Editing a minibinder against an MPN domain protein

The target is an MPN domain-containing protein from Lentisphaerota, possibly one domain of a longer chain.

Target sequence: MDLLIRQTVYDIMLAAARRVAPLEACGLLAGREGHATTCYELVNADGSSEHYSMRPEEQFAAAKDMRAKGQKLLAIWHSHPASPARMSDEDLRLAYTPGVVYVILSLVRPEAPDVRGFVLDEGVAKEVPVTVAEAHDGSARGAEAGPSDSRARA

Starting binder, a 67-residue minibinder: DDDDDRDLQRLEREARRIMRRAERRGGGRSRRRQRRLQRLINMVLDALYQGEDVGEYIAPLEAFVRR

Structure prediction before any mutation:
């Protein structure tokens, strides 16, 4: 279950993670066939450096938006401002959404961010390949970051 | 389904109202109701995320929020 993240989607996640550090940032990645082309940054309702939660109303809004775009959820992402890109015991306990990659962006080394992905198999995290498209990706201009799609208005 | 979208908007509003009321009151009965609500919300979200029909999950959530 490989995940390809468009460079501009990755840039949005990284900017969010840096902006809210030392708290955890979180959100959703949507797209088609393992290619994440839309990033949703959601408020970390826990306001925590060690865990996160997302408000149901924001999750519903994102889910409606991705359905309107013909996309589905590919990943749930969050940042680790001061720990490695590994799923913690708390991450595992909260991570039971089927059919998604759990993406962790670590800033434990701020100059060398580390992004990794995991799938859950009966409560056990298994790492999966995550690839970020470089600047030579022909779709770099097409990343969805906000209200650029008229169907995204709430 | 367009009816699903309207139902989801209404249910999200009602769920938010129930969650905020539980936060203000607390207590065992309120906490049990909140946990059941959260499970029902997660089932709808999981179906939405996968592009699946949500109708099977909307009805139980709707019945719960009406009570």
């Amino acid at each position: 279950m490989d995940l390809l993240i468009r460079q501009t989607v990755y840039d949005i996640m990284l900017a969010a993670a840096r902006r809210v550090a030392p708290l955890e940032a979180c959100g959703l990645l949507a797209g088609r066939e393992g290619h994440a082309t839309t990033c949703y940054e959601l408020v970390n309702a826990d306001g925590s450096s060690e865990h996160y939660s997302m408000r149901p109303e924001e999750q519903f809004a994102a889910a409606k938006d991705m359905r309107a775009k013909g996309q589905k959820l590919l990943a749930i992402w969050h940042s680790h401002p001061a720990s490695p890109a590994r799923m913690s015991d708390e991450d595992l306990r909260l991570a039971y959404t089927p059919g998604v990659v759990y993406v962790i962006l670590s800033l434990v080394r701020p100059e060398a961010p580390d992004v990794r992905g995991f799938v859950l198999d009966e409560g056990v995290a298994k790492e999966v390949p995550v690839t970020v498209a470089e600047a030579h990706d022909g779709s770099a201009r097409g990343a969805e970051a906000g209200p650029s799609d008229s169907r995204a208005r709430a | 389904d367009d009816d699903d979208d309207r139902d989801l908007q209404r249910l999200e509003r009602e769920a938010r109202r129930i969650m905020r009321r539980a936060e203000r009151r607390g207590g065992g009965r309120s906490r049990r109701r909140q946990r059941r609500l959260q499970r029902l919300i997660n089932m709808v979200l999981d179906a939405l995320y996968q592009g699946e029909d949500v109708g099977e999950y909307i009805a139980p959530l709707e019945a719960f929020v009406r009570r």

The site spans helical target residues from Pro56 to Arg67 and from Glu90 to Leu94, plus neighboring loops and strands. The binder faces it with two helices. Every structure and binding effect described here is computed by a model, not measured. Each design is compared with the parent sequence, the best one so far, which changes only when predicted binding improves.

On binder helix 2, Leu48 lies against target Phe60, Ala63 and Arg67, while Gln50 grazes target Lys72 and Pro98. What do p.Leu48Glu and p.Gln50Trp do together?

Predicted binding is reduced, and the model cannot place the binder reliably. Putting a charge against Phe60 and Ala63 may be costly, although Trp50 could also be responsible.

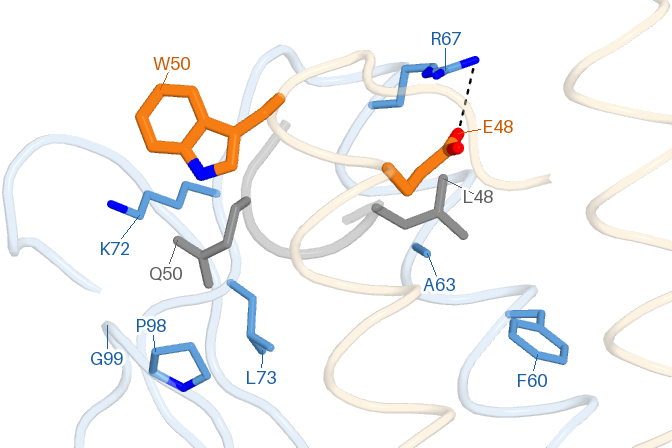
Edits p.Leu48Glu and p.Gln50Trp near target Phe60, Ala63, Arg67 and Pro98, with old side chains gray, new ones orange and target residues blue. Here and below, any dashes link polar atoms that lie close in one sampled model; the description keeps to bonds found in a majority of the models.

Binder Asp46 brushes target Thr97 and Pro98, and loop residue Glu52 brushes target Arg67. How does a design with p.Asp46Arg and p.Glu52Arg fare?

It has reduced predicted binding and no dependable pose. Two charge reversals make an arginine-rich binder more positive, which may be unwelcome near target Arg67.

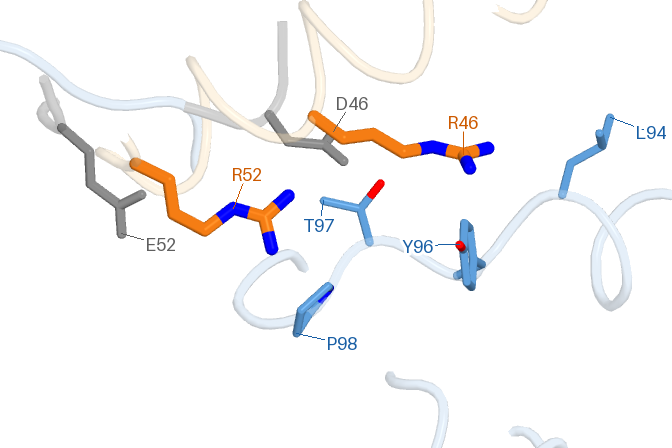
Edits p.Asp46Arg and p.Glu52Arg with target Tyr96, Thr97 and Pro98.

Binder Leu48 rests on target Phe60, Ala63 and Arg67, while Tyr49 hydrogen-bonds to target Gln59 and contacts Ala63, Met66 and Leu73. What follows from p.Leu48Tyr with p.Tyr49Phe?

Predicted binding is greatly improved, and this becomes the parent sequence. The binder shifts. Tyr48 covers target Ala63, Lys64 and Arg67 and hydrogen-bonds to Arg67, while Phe49 retains Ala63 and Met66. On helix 1, Ala15 reaches target Pro56, Met19 meets target Arg55, and Glu23 forms a salt bridge with that arginine. Tyrosine plausibly suits a partly polar edge and phenylalanine a greasier patch, but neither edit can be credited alone.

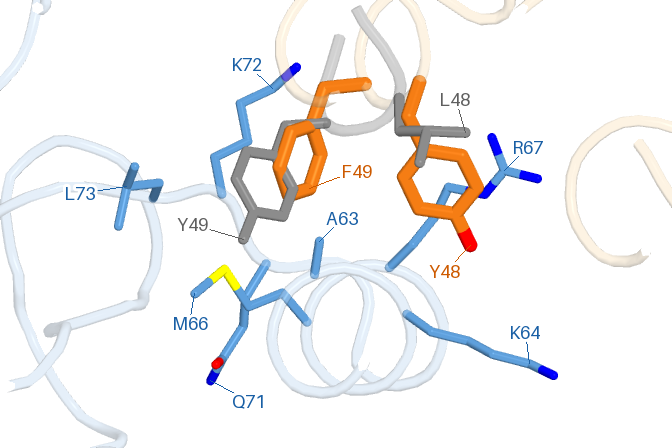
Edits p.Leu48Tyr and p.Tyr49Phe, superposed, with target Ala63, Lys64, Met66 and Arg67.

Binder Arg39, on helix 2, leans on target Tyr96. What is the effect of p.Arg39Val?

Predicted binding is essentially unchanged, so Arg39 stays. Valine also contacts Tyr96, suggesting that this contact needs no charge. Elsewhere, binder Phe49 gains target Leu73, and binder Arg31 loses a salt bridge to target Glu90.

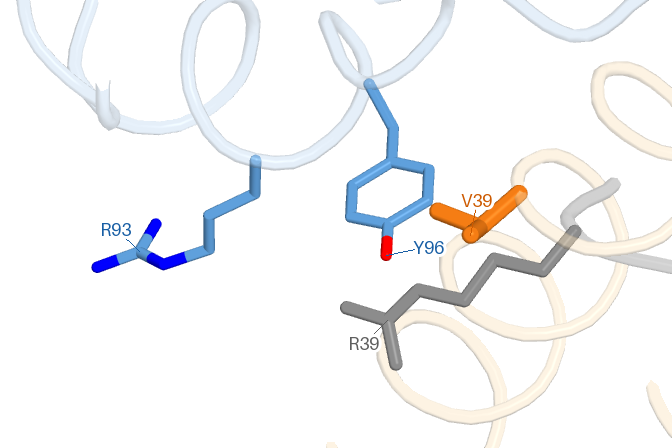
Edit p.Arg39Val with target Arg93 and Tyr96.

Binder Glu23, on helix 1, forms a salt bridge with target Arg55. What happens with p.Glu23Met?

The edit improves predicted binding and joins the parent sequence. Met23 only skims target Ala45 and Asp46. Binder Gln34 gains a hydrogen bond to target Ser53 and Phe49 reaches target Leu73, while binder Met19 leaves Arg55 and Tyr48 leaves target Lys64. Removing a negative charge near target Asp46 may help, though the contacts give no clear explanation.

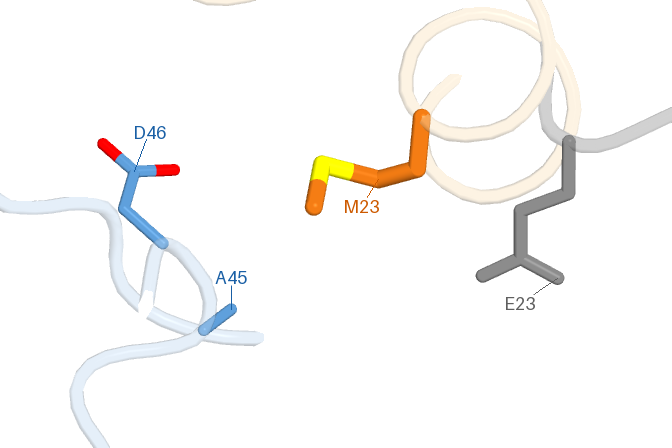
Edit p.Glu23Met, superposed, with target Ala45 and Asp46.

Binder Ala15, on helix 1, sits against target Pro56. How does p.Ala15Leu compare?

Predicted binding is sharply reduced. Leu15 contacts target Phe60 instead, and the binder loses its newly gained contacts with target Ser53 and Leu73. A small side chain probably lets the helix sit close to the proline.

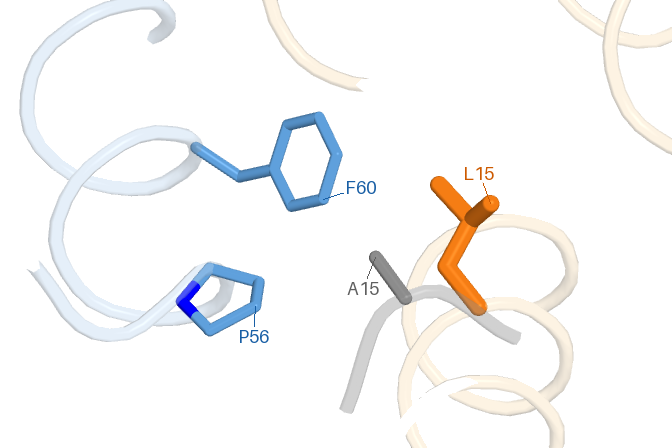
Edit p.Ala15Leu with target Pro56 and Phe60.

With binder Ala15 on target Pro56 and Tyr48 on target Ala63 and Arg67, what comes of p.Ala15Gln and p.Tyr48Trp?

There is a large reduction in predicted binding, and the pose is uncertain. Glutamine, like leucine, may crowd position 15. Tryptophan adds bulk and lacks the tyrosine hydroxyl, but its share of the loss is unknown.

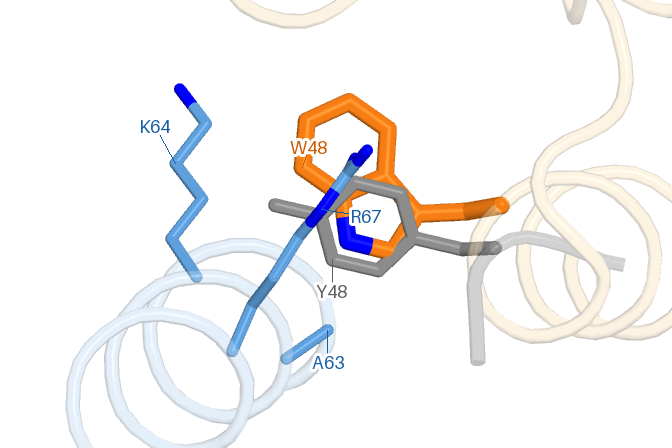
Edit p.Tyr48Trp with target Ala63, Lys64 and Arg67.

Binder Leu8, on helix 1, contacts target Phe60 and Lys64, and binder Asp46 now contacts target Thr97. What do p.Leu8Tyr and p.Asp46Trp bring?

Predicted binding is much reduced, with no reliable placement. The tyrosine hydroxyl could be poorly accommodated, or tryptophan could be too bulky beside the target loop.

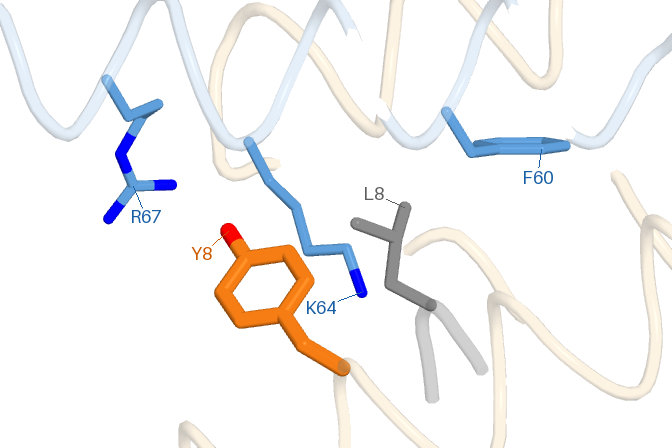
Edit p.Leu8Tyr, superposed, with target Phe60, Lys64 and Arg67.

Binder Glu12 lies along target Glu57 and Phe60, and Met43, on helix 2, touches target Tyr96. How do p.Glu12Leu and p.Met43His change things?

The pair reduces predicted binding. Leu12 adds target Pro56 to the old contacts, while His43 finds no lasting partner. The binder shifts, bringing Gln9 and Arg13 onto target Glu57 but lifting Ala15 and Met19 off Pro56. That displacement, or the lost Tyr96 contact, may outweigh the gains.

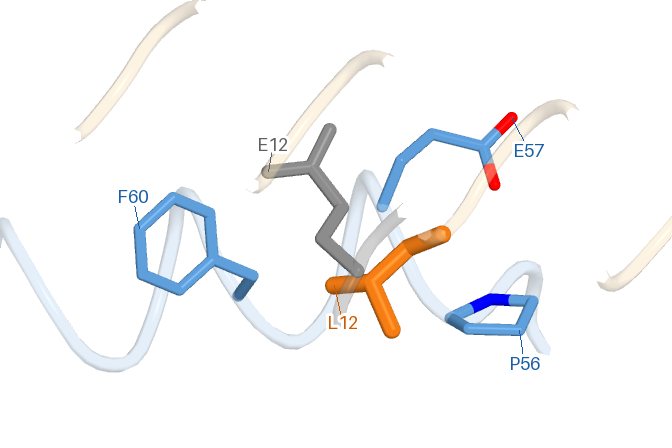
Edit p.Glu12Leu with target Pro56, Glu57 and Phe60.

On binder helix 2, Leu37 grazes target Pro56 and Leu45 presses on target Phe60. What results from p.Leu37Phe with p.Leu45Lys?

Predicted binding is strongly reduced, and no convincing pose emerges. Burying lysine's charge in a hydrophobic contact is a likely cause, though Phe37 may contribute.

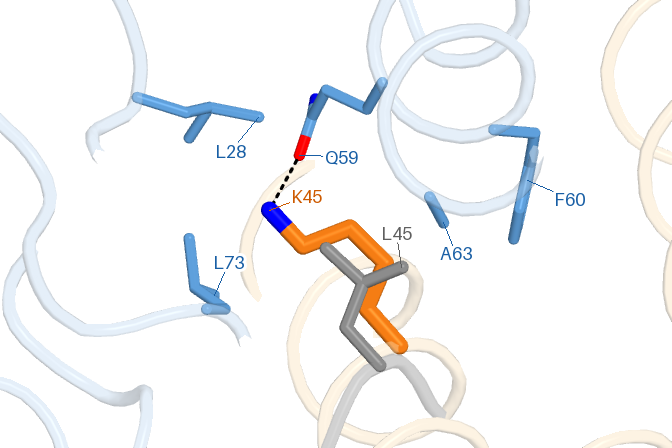
Edit p.Leu45Lys with target Gln59, Phe60, Ala63 and Leu73.

Binder Gln38, on helix 2, hydrogen-bonds to target Gln59 and touches Leu94, while binder Asp46 meets target Thr97. What about p.Gln38Arg plus p.Asp46Asn?

This design has greatly reduced predicted binding and an unresolved pose. Arginine may be too long to replace the amide's hydrogen bond. Losing Asp46 could also matter: every design replacing it does worse, though always alongside another edit.

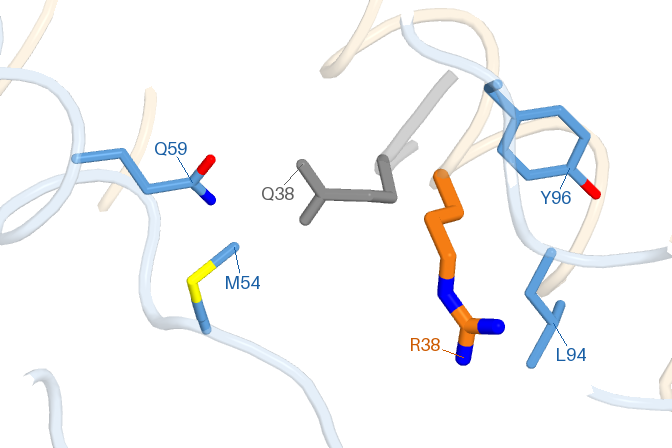
Edit p.Gln38Arg with target Met54, Gln59, Leu94 and Tyr96.

Binder Leu8 rests on target Phe60 and Lys64, and nearby Leu11 just reaches Phe60. What is the outcome of p.Leu8Ile and p.Leu11Ala?

Predicted binding is markedly reduced. Ile8 keeps both partners, Ala11 contacts Phe60, and binder Asp4 gains a salt bridge to target Arg67. However, helix 2 loses contacts with target Ser53, Leu94 and Lys72. The altered shapes may change how the two helices sit together.

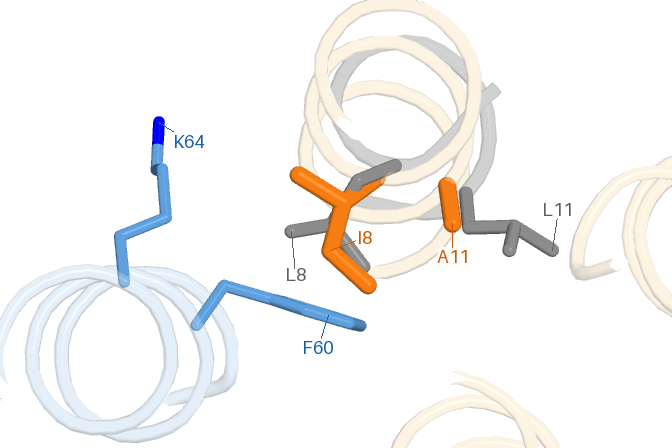
Edits p.Leu8Ile and p.Leu11Ala with target Phe60 and Lys64.

Binder Leu11 makes only glancing contact with target Phe60. What does p.Leu11Tyr do alone?

It greatly reduces predicted binding and leaves the pose uncertain. So light a target contact hardly explains this; leucine may instead support the binder's own helix packing.

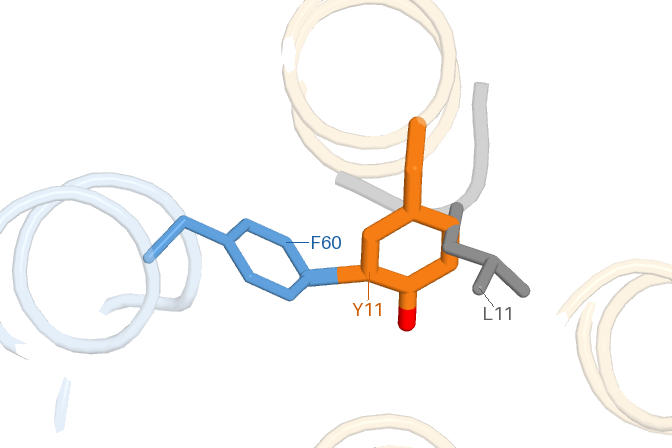
Edit p.Leu11Tyr with target Phe60.

Binder Ile41, on helix 2, nestles against target Pro56, Gln59 and Phe60. How does p.Ile41Val fare?

Predicted binding is about the same, and Ile41 is retained. Valine keeps those partners, while helix 1 gains contacts and binder Gln34 loses its hydrogen bond to target Ser53. Either branched hydrophobic side chain apparently fits.

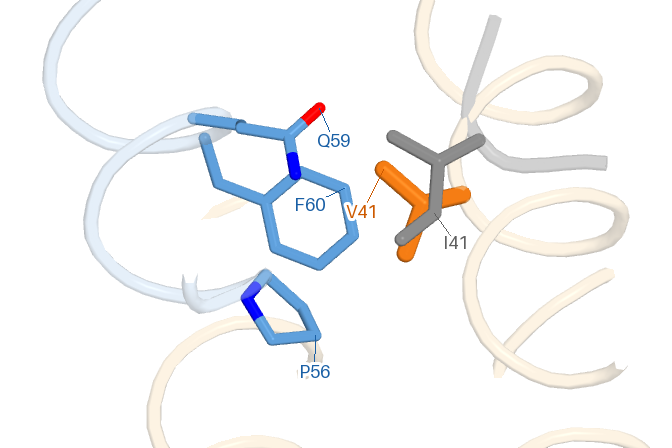
Edit p.Ile41Val with target Pro56, Gln59 and Phe60.

On binder helix 2, Arg31 contacts target His51 and pairs with Glu90, while Asn42 touches target Thr97. What follows from p.Arg31Ala and p.Asn42Gln?

Predicted binding is reduced by a wide margin. Gln42 hydrogen-bonds to Thr97, but Ala31 has no stable partner, and binder contacts with target Ser53 and Leu94 disappear. Arginine may help secure this end of the helix.

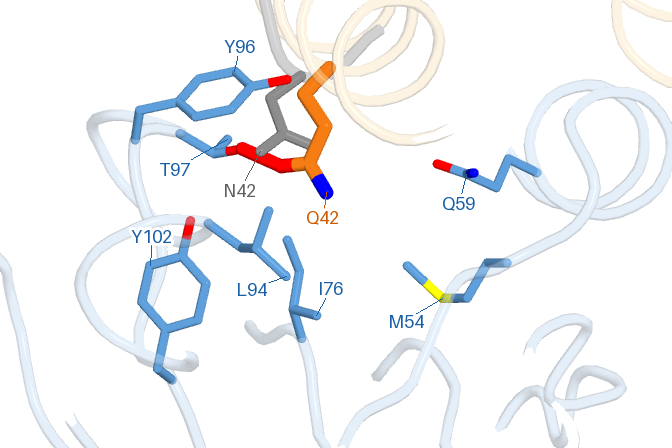
Edit p.Asn42Gln with target Gln59, Leu94, Tyr96 and Thr97.

Binder Arg31 meets target His51 and Glu90, and Met43 meets target Tyr96. What happens with p.Arg31Asn and p.Met43Glu?

The result is much reduced predicted binding. Asn31 scarcely reaches Glu90, Glu43 makes no consistent contact, and binder Gln38 leaves target Leu94. This fits a preference for arginine at 31, methionine at 43, or both.

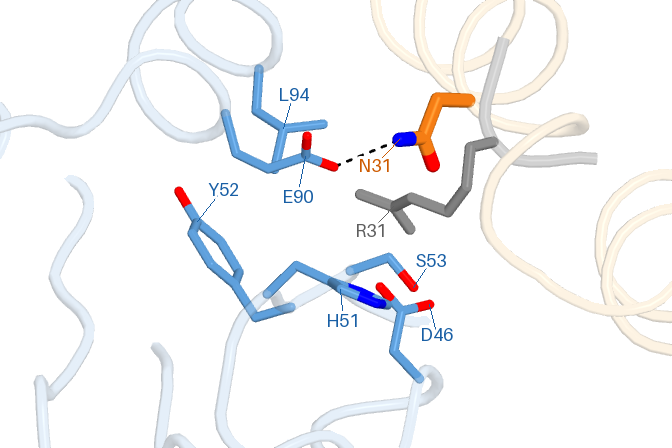
Edit p.Arg31Asn with target Asp46, His51 and Glu90.

Binder Leu8 contacts target Phe60 and Lys64, while Phe49 contacts target Ala63, Met66, Lys72 and Leu73. What do p.Leu8Phe and p.Phe49Met do together?

Predicted binding is improved, and both edits enter the parent sequence. Phe8 keeps Phe60, and Met49 keeps Ala63 and Met66. Binder Asp4 pairs with target Arg67, while Leu11 settles on Phe60 and Met23 on target Ala45. Contacts with target His51, Ser53 and Leu94 are lost. Ring-to-ring packing and methionine's flexibility may give a better fit, but their contributions cannot be separated.

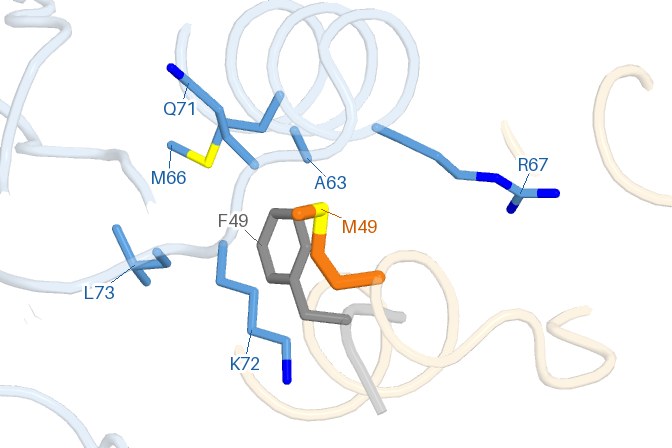
Edit p.Phe49Met with target Ala63, Met66, Lys72 and Leu73.

That design is the best overall, with a confidently modelled interface and predicted binding greatly improved over the start. It carries p.Leu8Phe, p.Glu23Met, p.Leu48Tyr and p.Tyr49Met.

Final sequence: DDDDDRDFQRLEREARRIMRRAMRRGGGRSRRRQRRLQRLINMVLDAYMQGEDVGEYIAPLEAFVRR

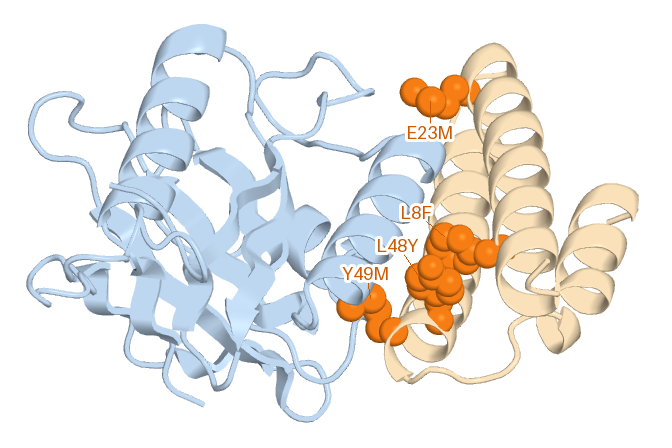
The final complex, with the target pale blue, the binder pale orange and side chains that differ from the start as orange spheres.

The predictions favor hydrophobic cover for target Phe60, supplied by binder Phe8, Leu11, Ile41, Val44 and Leu45, with valine also acceptable at 41. Target Pro56 is best met by a small residue at binder position 15, alongside Met19. The best designs place binder Tyr48 against target Ala63 and Arg67, and methionine or phenylalanine at 49 against Ala63 and Met66. Methionine is preferred to glutamate at binder position 23.

Around this center, the favored design uses the amides of binder Gln38 and Asn42 to hydrogen-bond to target Gln59 and Thr97. Binder Arg31 faces acidic target residues, ending up paired with target Asp46, while binder position 39 accepts arginine or valine against target Tyr96.

The predictions argue against enlarging binder Ala15 or putting tyrosine at 11. Less certainly, because the edits come in pairs, they disfavor charges at binder positions 45 and 48, polar replacements for Met43, and the loss of binder Arg31, Gln38 or Asp46.